Side-chain swaps in a nanobody against the GMP synthase ATP-PPase domain

This site asks a binder to cover greasy side chains that lie among charged ones, on a surface made largely of helices and loops. Burying the greasy groups is generally favorable, while taking water away from a charge is costly unless a polar partner replaces it. The target is the ATP-PPase domain of glutamine-hydrolyzing GMP synthase from Flavobacterium psychrophilum, and the binder is a nanobody (VHH). All structures and binding outcomes here are computed predictions, not measurements.

Target sequence: FTPNAFVSDMVAELKEKLQDDKVVLGLSGGVDSTVAAVLLHQAIGKNLYCIFVNNGLLRKNEFQSVLDQYKGMGLNVKGVDAGDRFLSELAGISDPETKRKTIGRVFIEVFDDESKIIENVKWLAQGTIYPDVIESVSVKGPSATIKSHHNVGGLPDYMKLQIVEPLRMLFKDEVRRVGATLGIDAELLGR

Starting nanobody: QLQLQESGPGLVKPSETLSLTCTVSGGSISRYLYWWGWIRQPPGKGLEWIGDIHFSGMTSYNPSLENRVTISVDTSKNQFSLKLSSVTAADTAVYYCARLGVGNIGEKAVDVRGQGTLVTVSS

Numbering runs sequentially along each chain and follows no antibody scheme. Every swap is in the nanobody, and each trial is compared with the parent sequence, meaning the best design up to that point.

Trial 1 makes the swap Y32N in CDR1. The tyrosine lies against F6, D9 and M10 on a target helix, and its backbone hydrogen-bonds to target E13. The swap is predicted to diminish binding greatly and is dropped. The variant has no reliable placement on the target, probably because the short, polar asparagine cannot cover this partly greasy helix face.

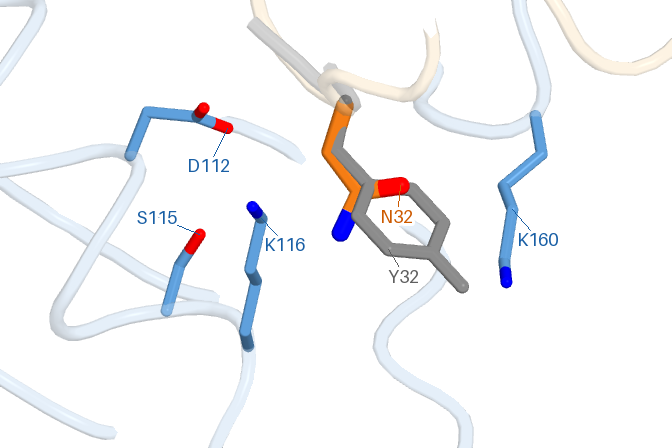
Y32N, with the old binder overlaid on the new pose, showing the old side chain in gray, the new one in orange and target D112, S115, K116 and K160 in blue. Throughout, dashed lines are the polar contacts of just the one model drawn; the text follows the consensus of the predictions, so the two can differ.

Trial 2 combines M58A in CDR2 with G103D in CDR3. The methionine rests on target Y130 and M169, while the glycine only grazes target I163. Together the swaps are predicted to diminish binding sharply, and the parent sequence stays. No dependable pose emerges. Lost methionine packing is a plausible cause, but this trial cannot separate the two changes.

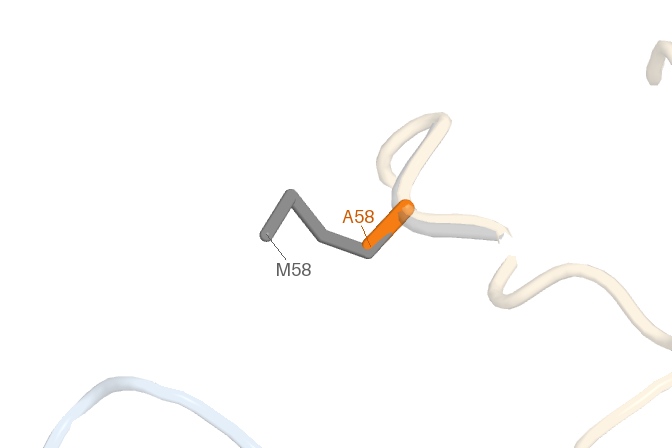
M58A, with the old binder overlaid on the new pose and no target residue near enough to draw.

Trial 3 tests L33S in CDR1, where leucine contacts target M10, E13 and V164 and makes a backbone hydrogen bond to E13. Predicted binding is greatly diminished, so leucine remains. The new complex is too uncertain to read, but a small hydroxyl side chain presumably leaves the nonpolar patch uncovered.

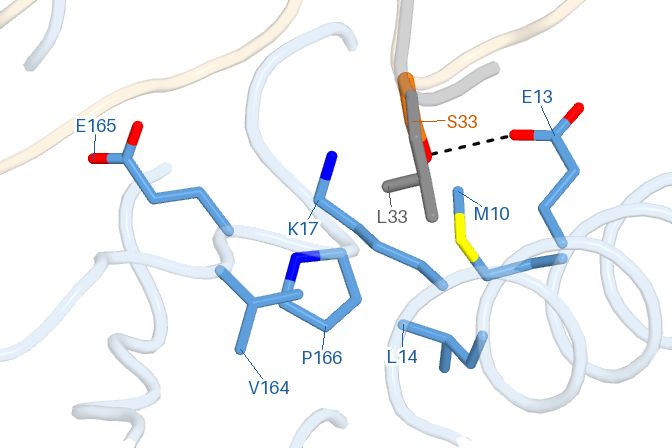
L33S among target M10, E13, L14, K17 and V164.

Trial 4 introduces T59I at a CDR2 position with no stable target contact. Binding is predicted to stay about level, and the swap is not kept. Isoleucine also fails to engage the target, which likely explains the indifference, although nearby binder M58 loses its contact with target Y130.

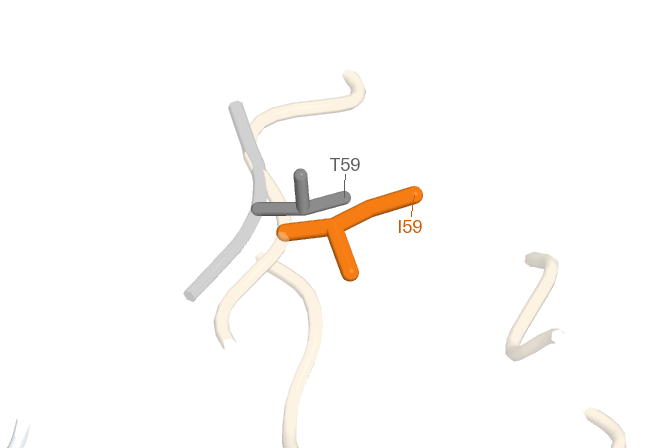
T59I, with no target residue within drawing distance.

Trial 5 uses Y32R to replace the tyrosine that covers target F6, D9 and M10. The swap leaves predicted binding essentially unchanged, and the parent sequence keeps tyrosine. Arginine covers the same residues, retains the backbone bond to target E13 and adds a salt bridge to target D9. Set beside asparagine, it suggests that the position needs a side chain large enough to lie across the helix, aromatic or not.

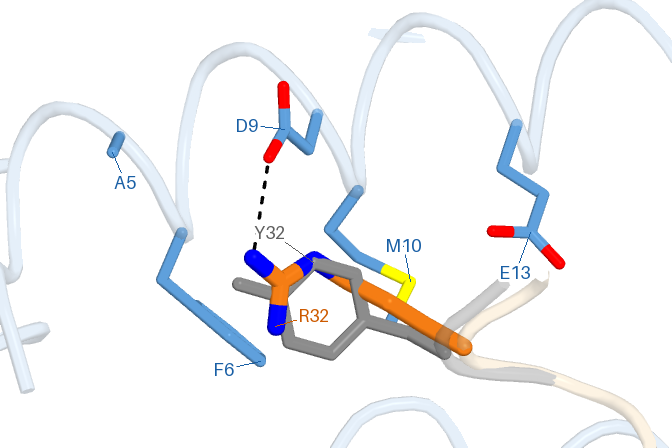
Y32R beside target A5, F6, D9, M10 and E13.

Trial 6 applies L33M to the leucine resting on target M10, E13 and V164. No appreciable change in binding is predicted, so leucine stays. Methionine preserves those contacts and also reaches target L14, K17 and P166. A sizable hydrophobic side chain seems sufficient here, with no evident reward for extra reach.

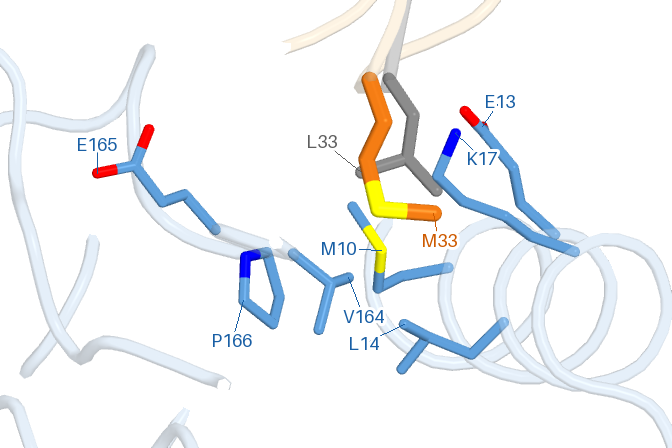
L33M among target M10, E13, L14, K17, V164 and P166.

Trial 7 makes N104L in CDR3, where asparagine brushes target M159, K160, L161 and I163. This is predicted to diminish binding severely and is discarded. The nanobody cannot be placed with confidence, and the faint original contacts do not explain so large a loss. The position may prefer a side chain able to donate hydrogen bonds.

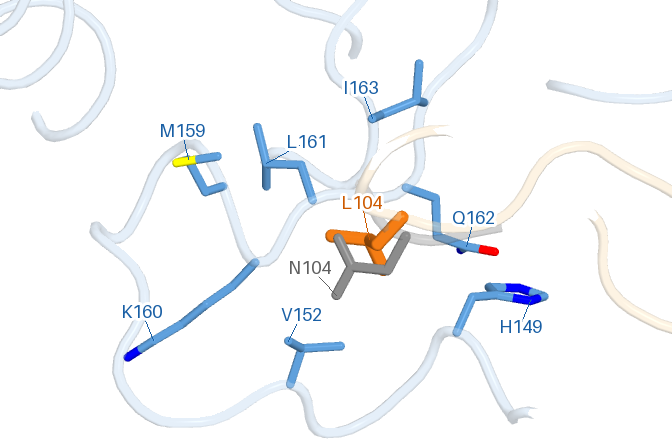
N104L near target H149, V152 and the stretch from M159 to I163.

Trial 8 changes the same lightly engaged asparagine with N104R. The swap is predicted to boost binding and enters the parent sequence. In a shifted pose, arginine lies against target K160, binder G103 forms a hydrogen bond with target I163 through both backbones, and binder I105 meets target M159. Since leucine fares so poorly, the benefit may come from combining a long packing surface with a polar tip.

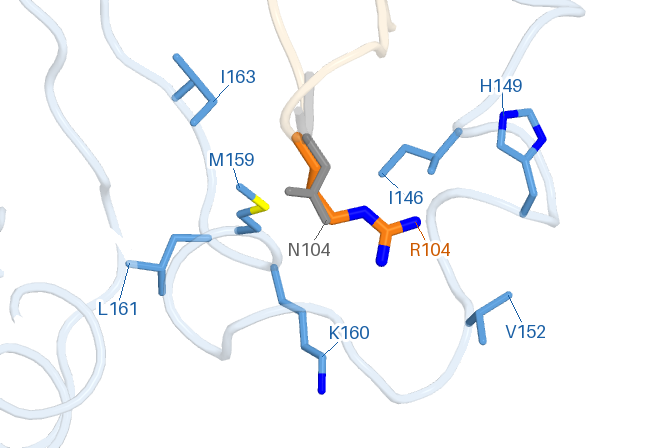
N104R near target H149, V152, M159, K160 and I163.

Trial 9 tests V102R in CDR3, replacing a valine that sits against target I163. The prediction is that it probably diminishes binding, and valine is retained. No trustworthy pose is available to explain this, though a long, charged side chain may fit poorly where a compact one meets an isoleucine.

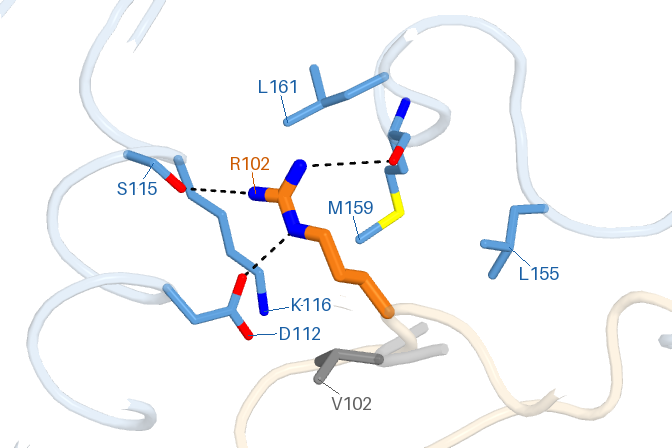
V102R, with the old binder overlaid on the new pose, near target D112, S115, K116, L155, M159 and L161.

Trial 10 pairs S56R in CDR2 with G103D in CDR3. The serine just reaches target M169, and the glycine has its backbone bond to target I163. The pair is predicted to boost binding greatly, and both swaps are carried forward. The pose moves, and R56 contacts target F1, hydrogen-bonds to the backbone of target M169 and forms a salt bridge with target E174. Binder D103 only skims target I163, while binder I105 leaves target M159 and I163. The contacts point to arginine as the likelier contributor, but neither swap is tested alone. G103D also appears in trial 2, so it is at least tolerated in this new setting.

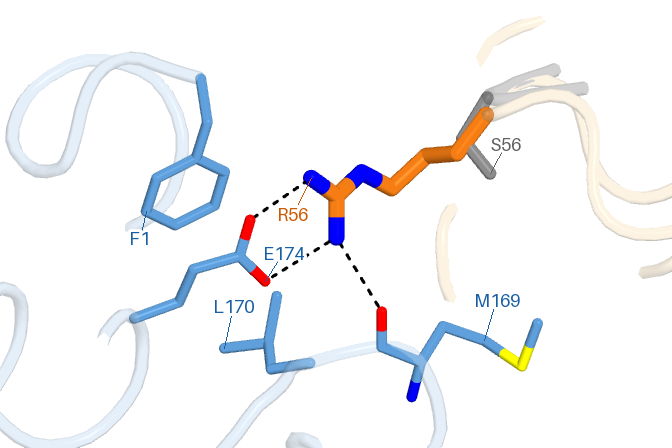
S56R beside target F1, M169, L170 and E174.

Trial 11 places S60D in CDR2, where serine has no lasting contact with the target. Predicted binding holds about steady, and the swap is left behind. Aspartate finds no partner either, so its charge probably stays in water. The pose shifts and binder R104 gains contacts with target M159 and L161, to no net effect.

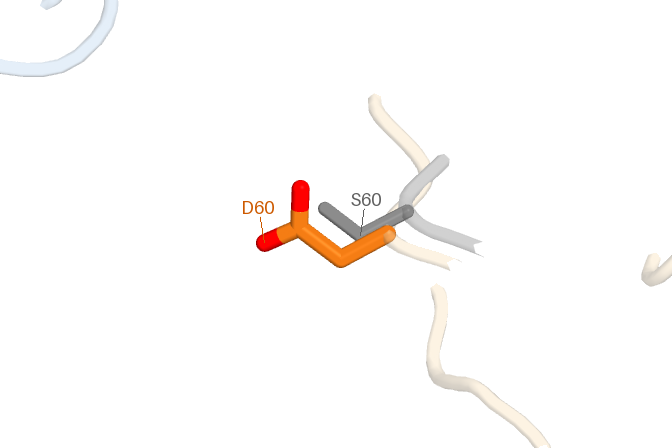
S60D, with no target residue close enough to appear.

Trial 12 makes V110P in CDR3, at a valine on the fringe of target I146, K147 and S148. The swap is predicted to be roughly neutral for binding and is not adopted. Proline settles against target I146, as does binder framework residue L47, while binder M58 loses target F171. These small gains and losses may cancel.

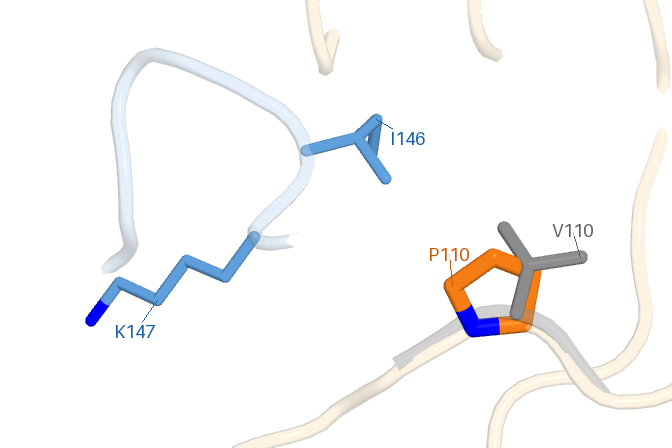
V110P beside target I146 and K147.

Trial 13 tests R31S in CDR1. The arginine lies along target E13 and forms salt bridges with target E13 and E16. Serine is predicted to diminish binding, so arginine stays. The new side chain hydrogen-bonds to target E13, but the salt bridges are gone, the pose shifts and binder L33 loses its backbone bond to that glutamate. A short neutral group appears to be a poor substitute for a positive charge beside this acidic part of the helix.

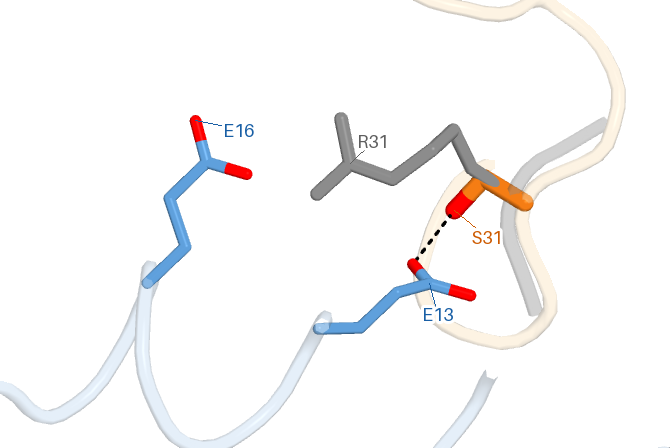
R31S facing target E13 and E16.

Trial 14 combines R56G and M58V in CDR2. The arginine engages target F1, M169 and E174, and the methionine covers target Y130, M169 and F171. The two swaps are predicted to diminish binding by a wide margin, and neither is kept. Glycine makes no stable contact, while valine still touches target Y130 and M169 but misses F171. Losing the salt bridge and hydrogen bond probably matters, though the shorter side chain at binder position 58 may share the blame.

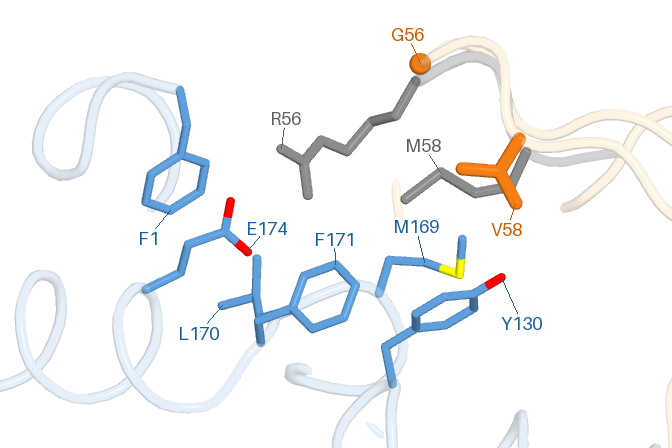
R56G and M58V with target F1, Y130, M169, L170, F171 and E174.

Trial 15 introduces R104W in CDR3. In the current parent sequence, this arginine contacts target V152 and Q162 and hydrogen-bonds to the backbone of target K160. Predicted binding is diminished, and arginine is retained. Tryptophan spreads over target S148, H149, V152 and K160 without making that hydrogen bond. As with leucine, nonpolar surface seems less useful here than a flexible polar group.

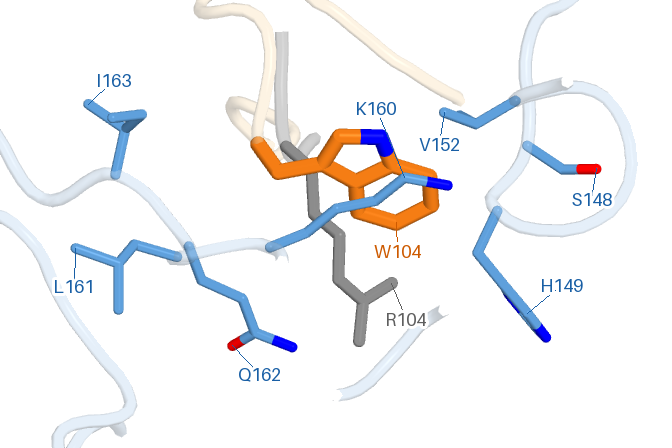
R104W among target S148, H149, V152, K160 and Q162.

Trial 16 makes I105P in CDR3, where isoleucine leans on target H150. The swap is predicted to boost binding slightly and joins the parent sequence. Proline rests on target I163 instead, while binder D103 and R104 both close on target H150, the aspartate with a hydrogen bond. Proline restricts the backbone and may hold the loop in a shape that helps its neighbors.

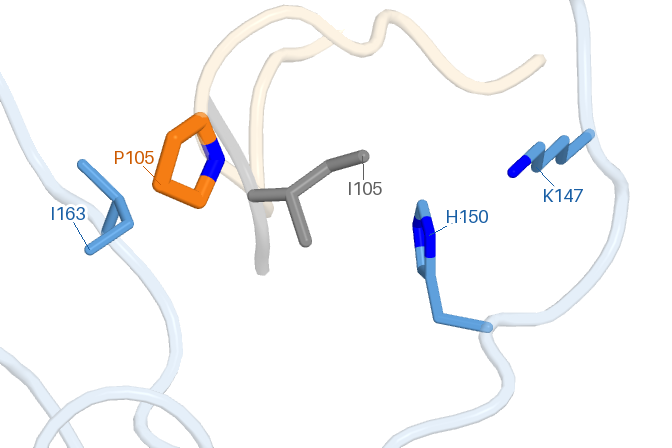
I105P with target K147, H150 and I163.

Trial 17 tests Y34K in CDR1, at a tyrosine now in only marginal contact with target E13 and K17. Binding is predicted to be much the same, and tyrosine remains. Lysine makes no persistent contact despite the nearby glutamate, which suggests that this side chain contributes little in the current pose.

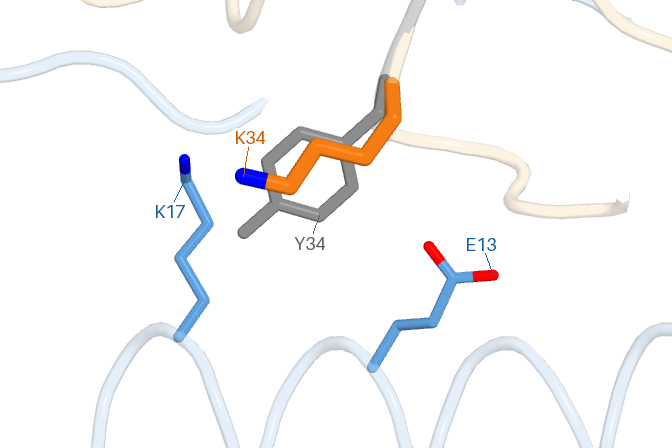
Y34K near target E13 and K17.

Trial 18 applies D103I to the CDR3 aspartate that touches and hydrogen-bonds to target H150. The swap is predicted to diminish binding and is set aside. Isoleucine only brushes target L161, Q162 and I163, and the salt bridge from binder E107 to target K147 also disappears. The aspartate likely supports a polar network that a hydrocarbon cannot join.

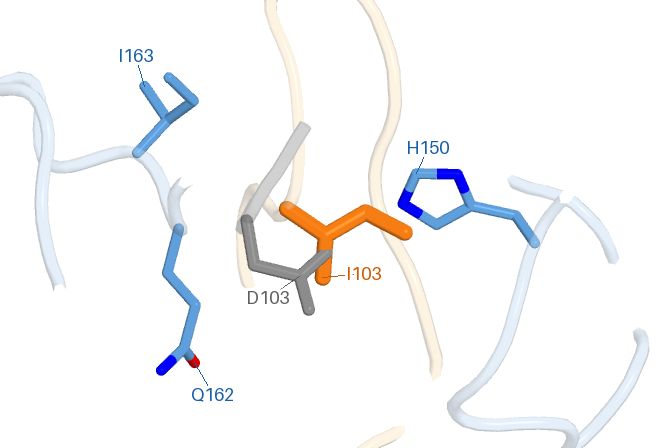
D103I near target H150, Q162 and I163.

Trial 19 pairs E107L with K108A in CDR3. The glutamate has a salt bridge to target K147 and a hydrogen bond to target H150, while the lysine scarcely reaches target T145. Predicted binding is about unchanged, and the parent sequence stands. In a shifted pose, the L107 backbone hydrogen-bonds to the backbone of target T145, and A108 has no regular partner. Binder D103 and R104 lose target H150, but binder D52 gains a salt bridge to target K140, so the new arrangement may compensate.

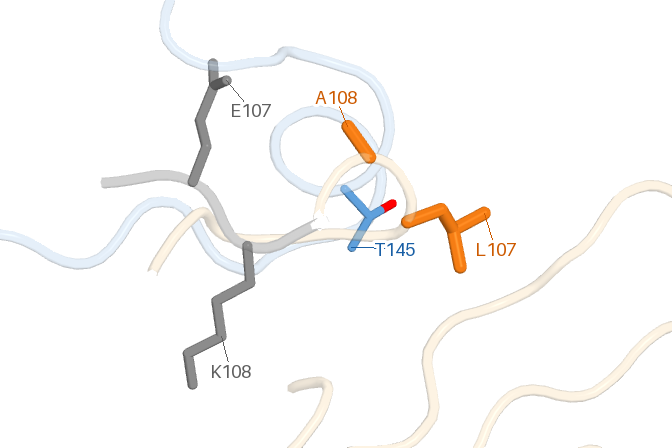
E107L and K108A near target T145, with the old binder overlaid on the new pose.

The best design overall is the one from trial 16, carrying S56R, G103D, N104R and I105P. Together these swaps are predicted to boost binding greatly over the starting nanobody, and the interface is modelled with confidence.

Final nanobody: QLQLQESGPGLVKPSETLSLTCTVSGGSISRYLYWWGWIRQPPGKGLEWIGDIHFRGMTSYNPSLENRVTISVDTSKNQFSLKLSSVTAADTAVYYCARLGVDRPGEKAVDVRGQGTLVTVSS

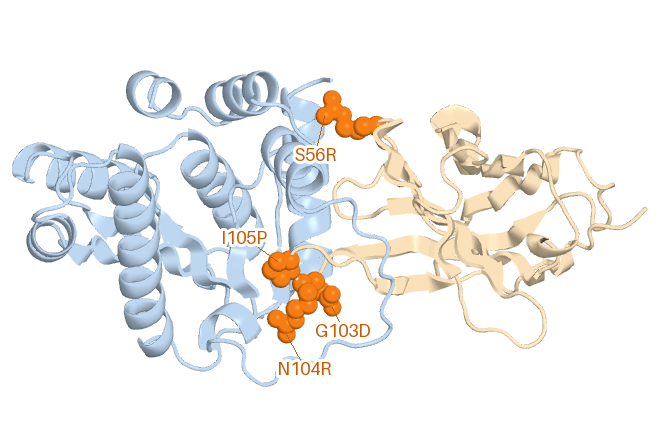
The whole final complex, with the target in pale blue, the binder in pale orange and side chains that differ from the start as orange spheres.

The predictions favor a binder that engages this target with all three CDRs. In CDR1, they favor a positive charge at position 31 for target E13 and E16, a large side chain such as tyrosine or arginine at 32 across target F6, D9 and M10, and leucine or methionine at 33 against target M10. In CDR2, they favor arginine at 56 for target E174 and the M169 backbone, with methionine at 58 over target Y130, M169 and F171, although both preferences rest on paired swaps. In CDR3, they favor aspartate at 103 for target H150, arginine at 104 for the backbone of target K160 and L161, and, more mildly, proline at 105 against target I163.

The swaps tried at binder positions 34, 59, 60, 107, 108 and 110 make little predicted difference, even where they add contacts. The predictions argue against short polar side chains at 31 to 33, trimming 56 and 58 together, hydrophobic replacements at 103 or 104, and probably arginine at 102.